One phenylalanine gave this site its character: it lay in a strand of the target, offering its backbone for pairing and its ring for hydrophobic packing. The target was the 50S ribosomal protein L11 methyltransferase of Staphylococcus aureus, possibly just one domain of it, and the binder was an 83-residue minibinder. Every structure and binding effect described here was predicted by computation, not measured.

Target sequence: MCVKAIETYVLPEHSLMDVGTGSGILSIASHLSGVKRIKALDIDEMAVSVAKENFRRNHWETLIEAVPGNLLKDETEKFDIVIANILAHIIYEMIEDAYNTLNEGGYFITSGIIKEKYEGIQSHMERVGFKI

Starting binder: ERYVIEAGPFDAREALEATLFIVRLLREQFEREGRSEEDARRLERERRRAIEAFERGEPTFTLPIRGPDINLRERINWSRFDN

This is the structural model for those sequences.
């Protein structure tokens, strides 16, 4: 599903932030789709280490930035795309920061919510200013 | 305006689909680069391994690592996702 959104909404000229990157798989999919600026974040330093090794083994380590980070709390760079393939309650906590991290016209691509009768999350997104 | 796209629940099937998408993109890249049949066979083996791991319910998939000199596979750790 997230890769379907990448295929549909993401363009090579976009910059992309991968929150909760894990192994780096969505950053890799974005890179292979032609995206030039990719930053991959995870709060788990072990996940960042795994992602870095995946990038290094394919010679993408200078093309995809992987760093530890607590969601977007310290993020000052703006991105055209923010992908968060993580649990719904964590997405809830980052809604305002995701909005503020996006450039005008940007997309916040989320997963883990659709099972989700996580009723308050859509209302919160709309209250912050997102269009759904 | 800024938009939200709900991509669906993340589960083991989403992980498999992401891997297969990556394999497809790598195959297209290998064709453009004129890579060998040996490289194509390695990529097909990784596609099959991902499908088989999913069918066994394993928590990690092997992602093909690509470069002219790389045959190694790195485990993708999917344990962060409840399956």

The binder's first strand paired with the target around that phenylalanine, F108. Its first helix lay against target V3, E7, I25, A29 and L32, and its third strand passed target N54 and R57. Each candidate carried replacements in the binder and was compared with the parent sequence, the best design up to that point.

The first candidate carried E14T, in the first helix, where the glutamate had touched target M1 and hydrogen-bonded to the backbone of target C2. The replacement was predicted to be harmless and was not adopted. Threonine kept the M1 contact but lost the hydrogen bond, which apparently mattered little.

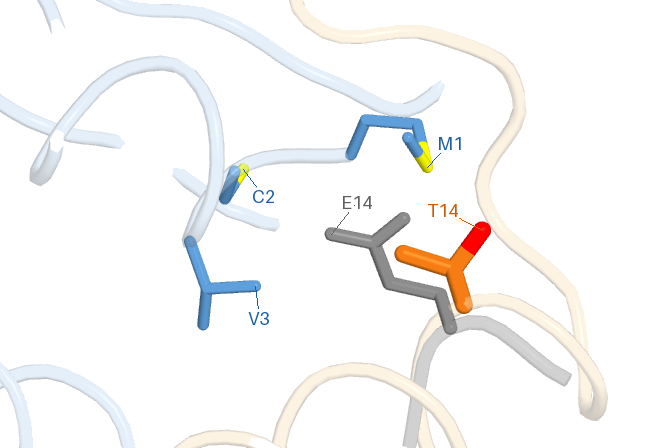
E14T beside target M1, C2 and V3, with the old side chain gray, the new one orange and target residues blue. Throughout, dashed lines are the polar contacts of just the one model drawn; the discussion ignores those that don't recur across predictions.

Next came E1Q with I76A. Binder E1 had made backbone hydrogen bonds to target E104 and G105 and touched K131, while I76 had rested on target S23 and I25. The pair scored level with the parent sequence, which stayed. The pose shifted: alanine lost contact, Q1 added a bond to the target G129 backbone, and binder E6 reached the backbones of target I113 and I114. Gains may have offset losses.

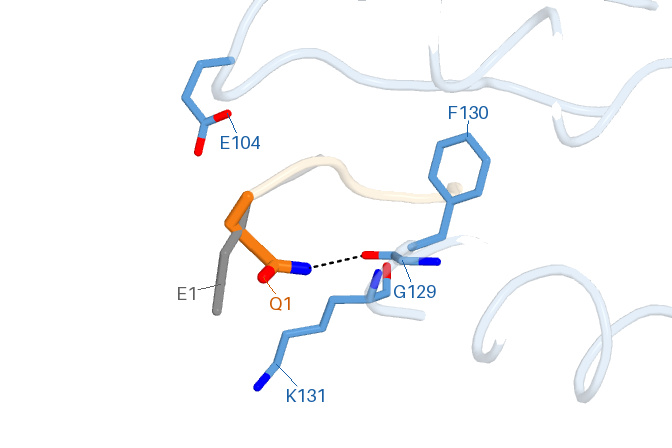
E1Q with target E104, G129, F130 and K131.

Another candidate combined Y3R, F21L, L25I and I70A. Binder Y3 had lain against target G105, Y107 and K131, F21 against target V3, E7 and A29, and L25 against target L32; I70 had grazed target R57 and N58. The set was predicted to weaken binding. No reliable pose emerged, so the loss could not be traced, although reshaping both strand and helix contacts may have been too much.

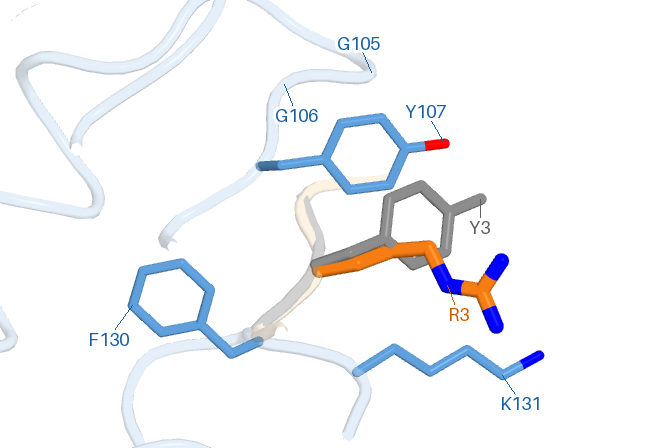
Y3R near target G105, Y107 and K131.

E1F changed the terminal residue beside target K131, and R24L replaced the helix arginine that formed a salt bridge with target E7. Together they were predicted to be severely damaging. The binder could not be placed with confidence. Leucine cannot pair with a carboxylate, making the lost bridge a plausible cause.

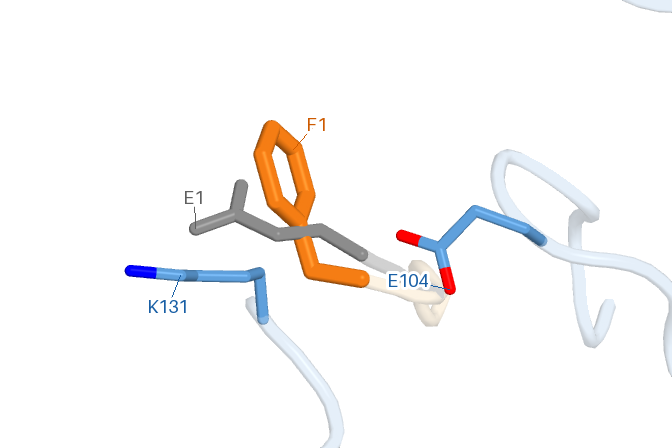
E1F beside target E104 and K131.

P9W and L26W put tryptophans where a loop proline had brushed target G112 and a helix leucine had touched target L32. This candidate scored far below the parent sequence, without a dependable pose. Either ring may have been too large, or the loop may have needed proline's rigidity.

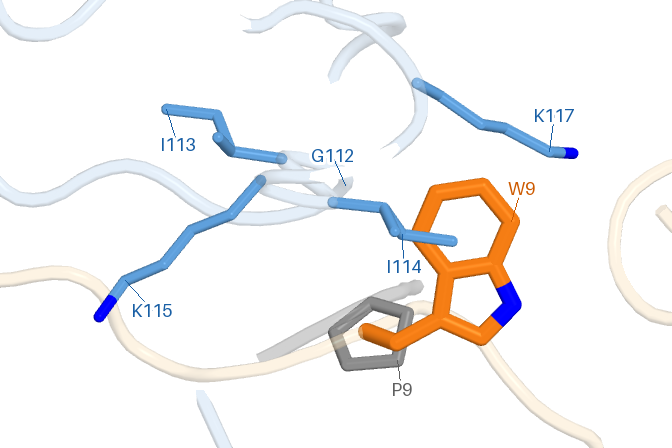
P9W near target G112, I113 and I114.

Y3H was tested alone, exchanging the ring that lay against target G105, Y107 and K131. It was predicted to be tolerated, and the parent sequence stood. Histidine kept the backbone bonds to target G106 and F108 and still touched Y107 and K131, suggesting that a smaller ring sufficed.

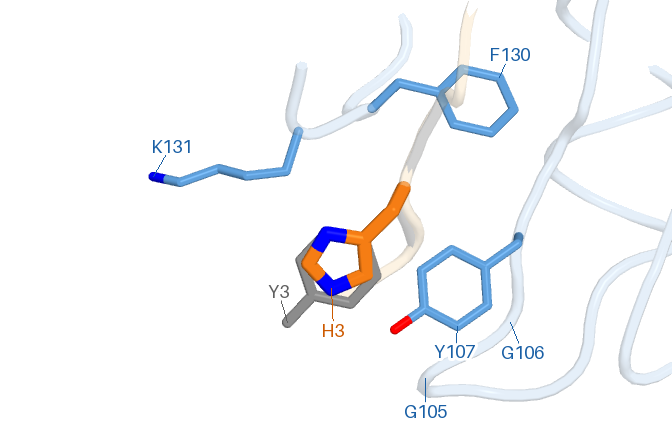
Y3H with target G106, Y107 and K131.

V4Y came with G8M. Binder V4 had nestled among target F108, M125, F130 and I132, and G8 had bonded backbone to backbone with target G112. The combination was predicted to be harmful and gave no trustworthy pose. Tyrosine may have overfilled the hydrophobic pocket, or the loop may have required glycine's freedom.

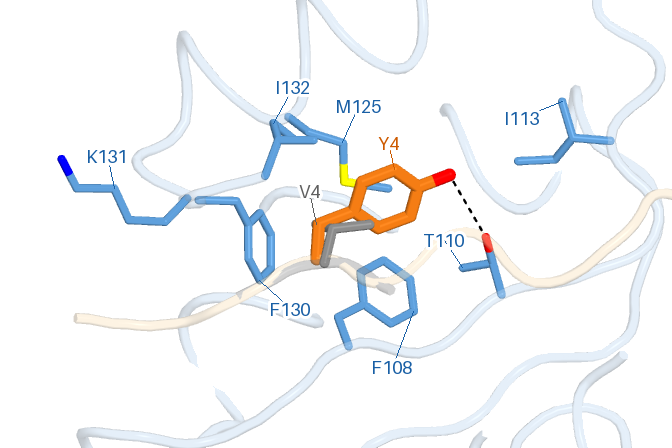
V4Y among target F108, M125, F130 and I132.

L25W enlarged the helix leucine that rested on target L32. On its own, it was predicted to weaken binding. The pose became uncertain, perhaps because an indole could not fit between the two helices.

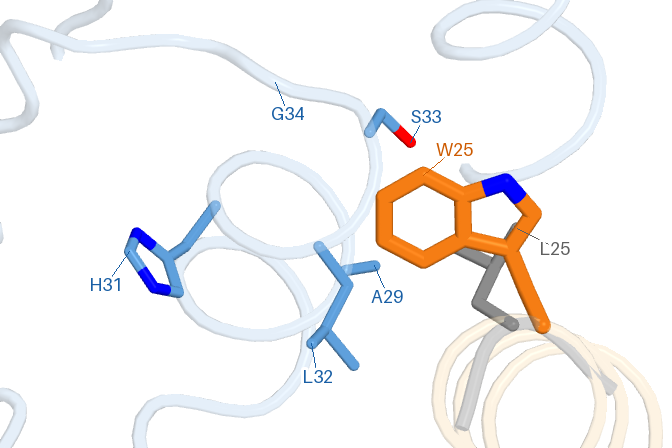
L25W, laid onto the parent's pose, beside target A29, L32 and S33.

E1Y revisited the residue beside target K131, while R80D reversed a loop charge that had paired with target D42. The candidate scored about the same as the parent sequence and was set aside. The salt bridge vanished, but Y1 preserved the terminal backbone bonds, which need no particular side chain. Since an aromatic ring fitted here, R24L became the likelier culprit in the earlier E1F pair.

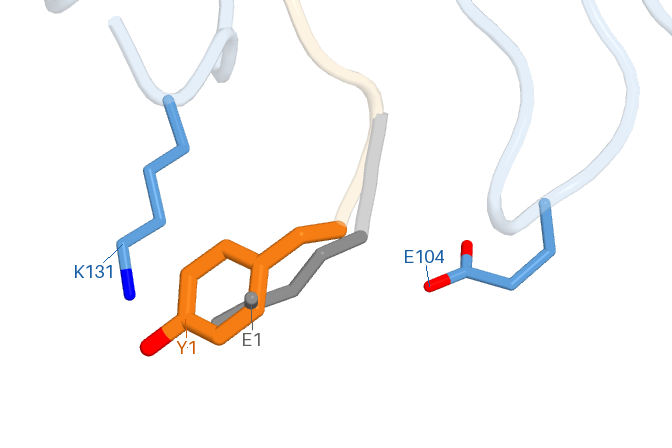
E1Y beside target E104 and K131.

R2I and A7W flanked the first strand. Binder R2 had lain against target Y99, L102 and F130 and bonded to the Y99 backbone; A7 had touched target M1 and C2 and paired with T110. The two were predicted to be damaging, and no pose was convincing. Isoleucine lacks arginine's hydrogen-bonding tip, and tryptophan may have crowded alanine's space.

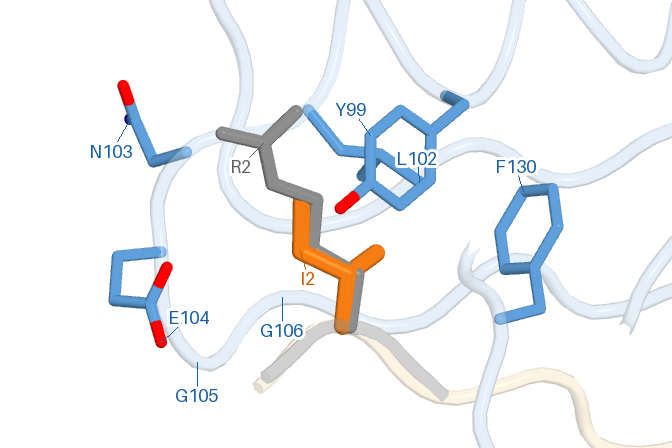
R2I near target Y99, L102 and F130.

Y3H returned with F10Y, I70V and E74V. Binder Y3 had packed against target Y107, F10 had touched target N85, and I70 had grazed target R57 and N58. E74 had contacted target N54 and formed a salt bridge with R57. Predicted to strengthen binding, this candidate became the parent sequence. Y10 now also reached target I86 and L87, H3 stayed on Y107, and both valines made only glancing contact. Broader loop packing may have helped, but no single replacement could be credited.

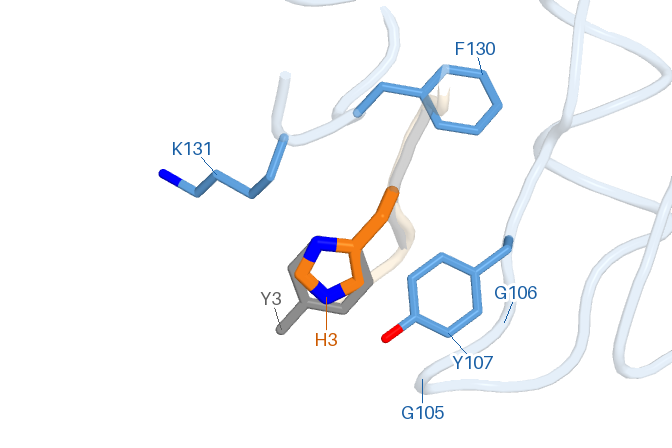
Y3H with target G105, G106 and Y107.

The following candidate carried R2Q, Y10H, F21Y and L26I. Binder R2 by now had a salt bridge to target E104, Y10 covered target N85 through L87, F21 met target V3, E7 and A29, and L26 met target L32. It scored below the parent sequence. Q2 lost the bridge and H10 lost target L87, while I26 kept its contact. New hydrogen bonds from Q2 to target Y99, H10 to target N85 and Y21 to target S33 apparently did not compensate; polar groups must give up water to make such bonds.

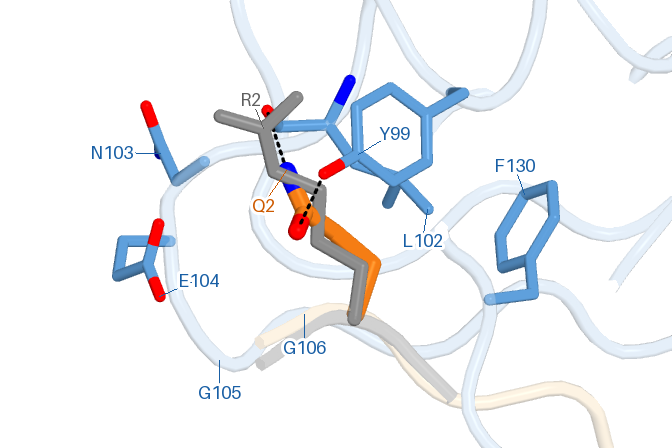
R2Q near target Y99, L102 and E104.

A18M lengthened a helix residue that touched target I25. Predicted binding was essentially unchanged, so the replacement was dropped. Methionine also reached target C2, V3 and L26, but binder Y10 lost target I86 and L87, possibly cancelling the gain.

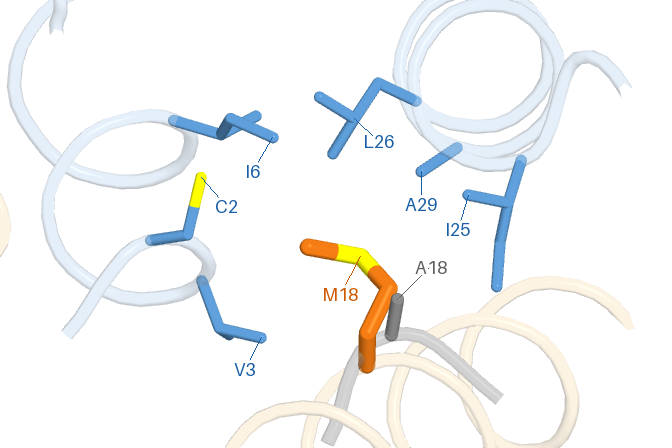
A18M among target C2, V3, I25 and L26.

R2Q was then combined with F21R, V70N and L72I. Binder R2 had paired with target E104, F21 had covered target V3, E7 and A29, V70 had skimmed target N58, and L72 had lain on target I28 and W60. The set was predicted to weaken binding greatly. R21 gained a salt bridge to target E7 but left A29, Q2 lost its bridge, and I72 traded target W60 for N54. N70 bonded to target R57 and N58. Bringing a charge onto a largely hydrophobic patch may have been especially costly.

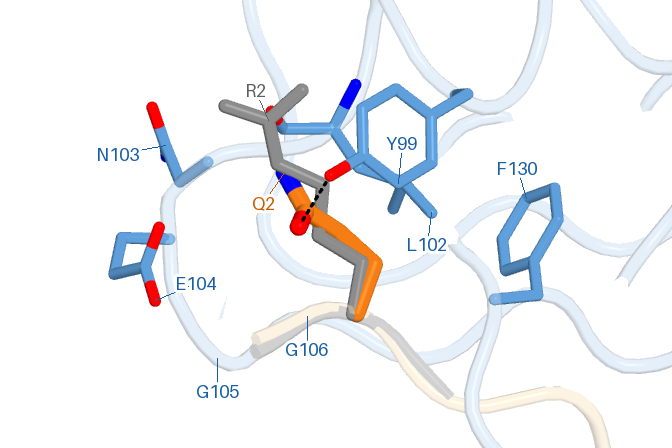
R2Q with target Y99, E104 and F130.

T19L and I22V both altered the first helix, where T19 had just reached target I25 and I22 had lain across target I25, I28, A29 and L32. The pair was predicted to be advantageous and was carried forward. L19 remained marginal, V22 gave up target L32, and binder L25 gained target A29. The smaller valine may have let the helices settle together, or leucine may have stabilized the binder's helix.

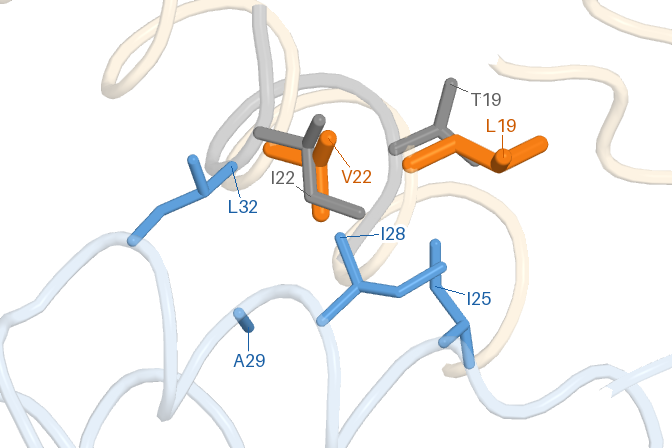
I22V and T19L beside target I25, I28, A29 and L32.

Y10F, V70F, N71V and V74L followed. Binder Y10 had covered target N85 through L87, V70 had skimmed target N58, N71 had made a backbone bond to it, and V74 had lightly touched target I25, N54 and their neighbors. This set was predicted to be harmful. F10 kept tyrosine's contacts, so these did not require the hydroxyl. V71 gained target R57 and L74 packed more firmly, while binder L72 lost target I28. The contacts offered no clear explanation.

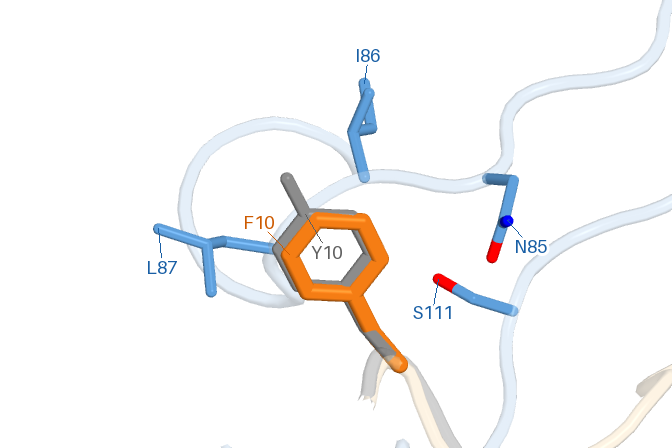
Y10F with target N85, I86 and L87.

R2K, Y10F, V22F and L25F were tried together. Binder R2 had paired with target E104, Y10 had covered the target N85 loop, and V22 and L25 had shared the surface around target A29. The candidate scored far below the parent sequence and had no credible pose. Neighboring phenylalanines may have pushed the helices apart, consistent with L25W.

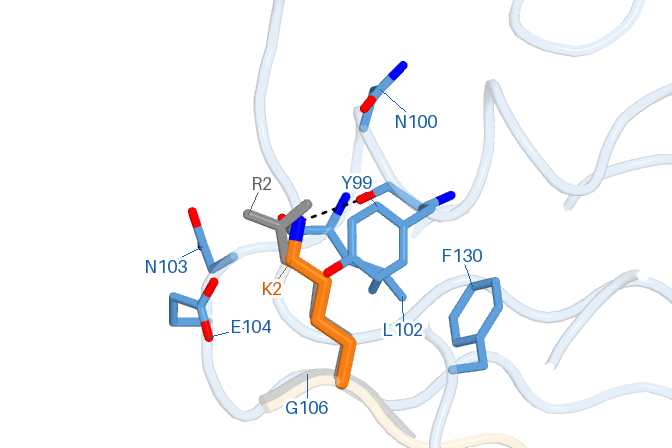
R2K near target Y99, L102 and E104.

A40L lay in the second helix, where alanine had no lasting contact with the target. It was predicted to be helpful and was kept. Leucine made no lasting contact either, so the interface did not explain the gain; better packing within the binder was one possibility.

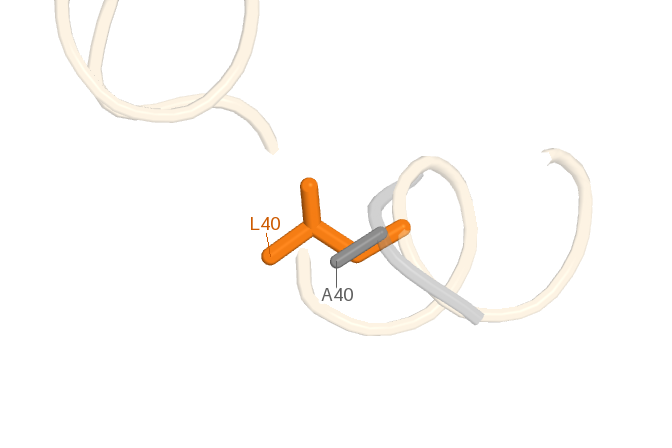
A40L, with no target residue close enough to be drawn.

That candidate was the best overall. Carrying Y3H, F10Y, T19L, I22V, A40L, I70V and E74V, it scored far above the starting binder and had a confidently predicted interface.

Final binder: ERHVIEAGPYDAREALEALLFVVRLLREQFEREGRSEEDLRRLERERRRAIEAFERGEPTFTLPIRGPDVNLRVRINWSRFDN

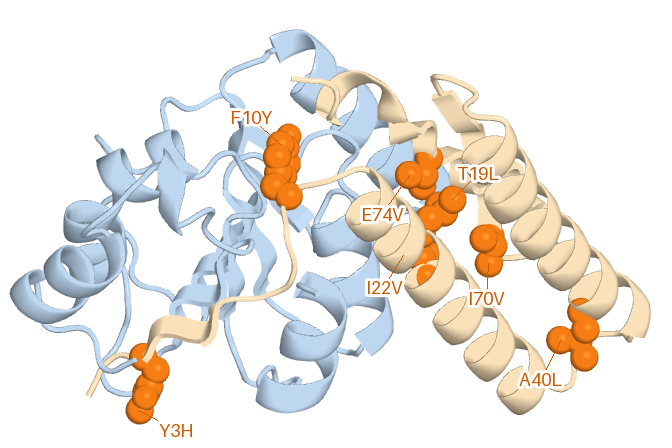
The whole final complex, with the target pale blue, the binder pale orange and side chains differing from the start as orange spheres.

The predictions favored a binder whose first strand paired with target G106 through G112 and K131, with compact hydrophobic V4 against target F108 and F130, and I5 against target Y107 and I109. Binder position 1 was permissive, and position 3 accepted tyrosine or histidine. The best designs kept R2 for target Y99 and E104, R24 for target E7, and tyrosine at position 10, although these preferences came from combined replacements. The salt bridges from binder E74 and R80 appeared dispensable.

Along the first helix, the predictions favored F21 and modest aliphatic side chains at 22, 25 and 26, facing target I25, A29 and L32. The clearest thing to avoid was tryptophan at binder position 25. Large residues at 4, 7, 8, 9, 22 and 26, and polar ones at 21, appeared only in combinations that lowered predicted binding. Overall, the modelled target preferred intact strand pairing and a close hydrophobic fit to extra bulk or added polar contacts.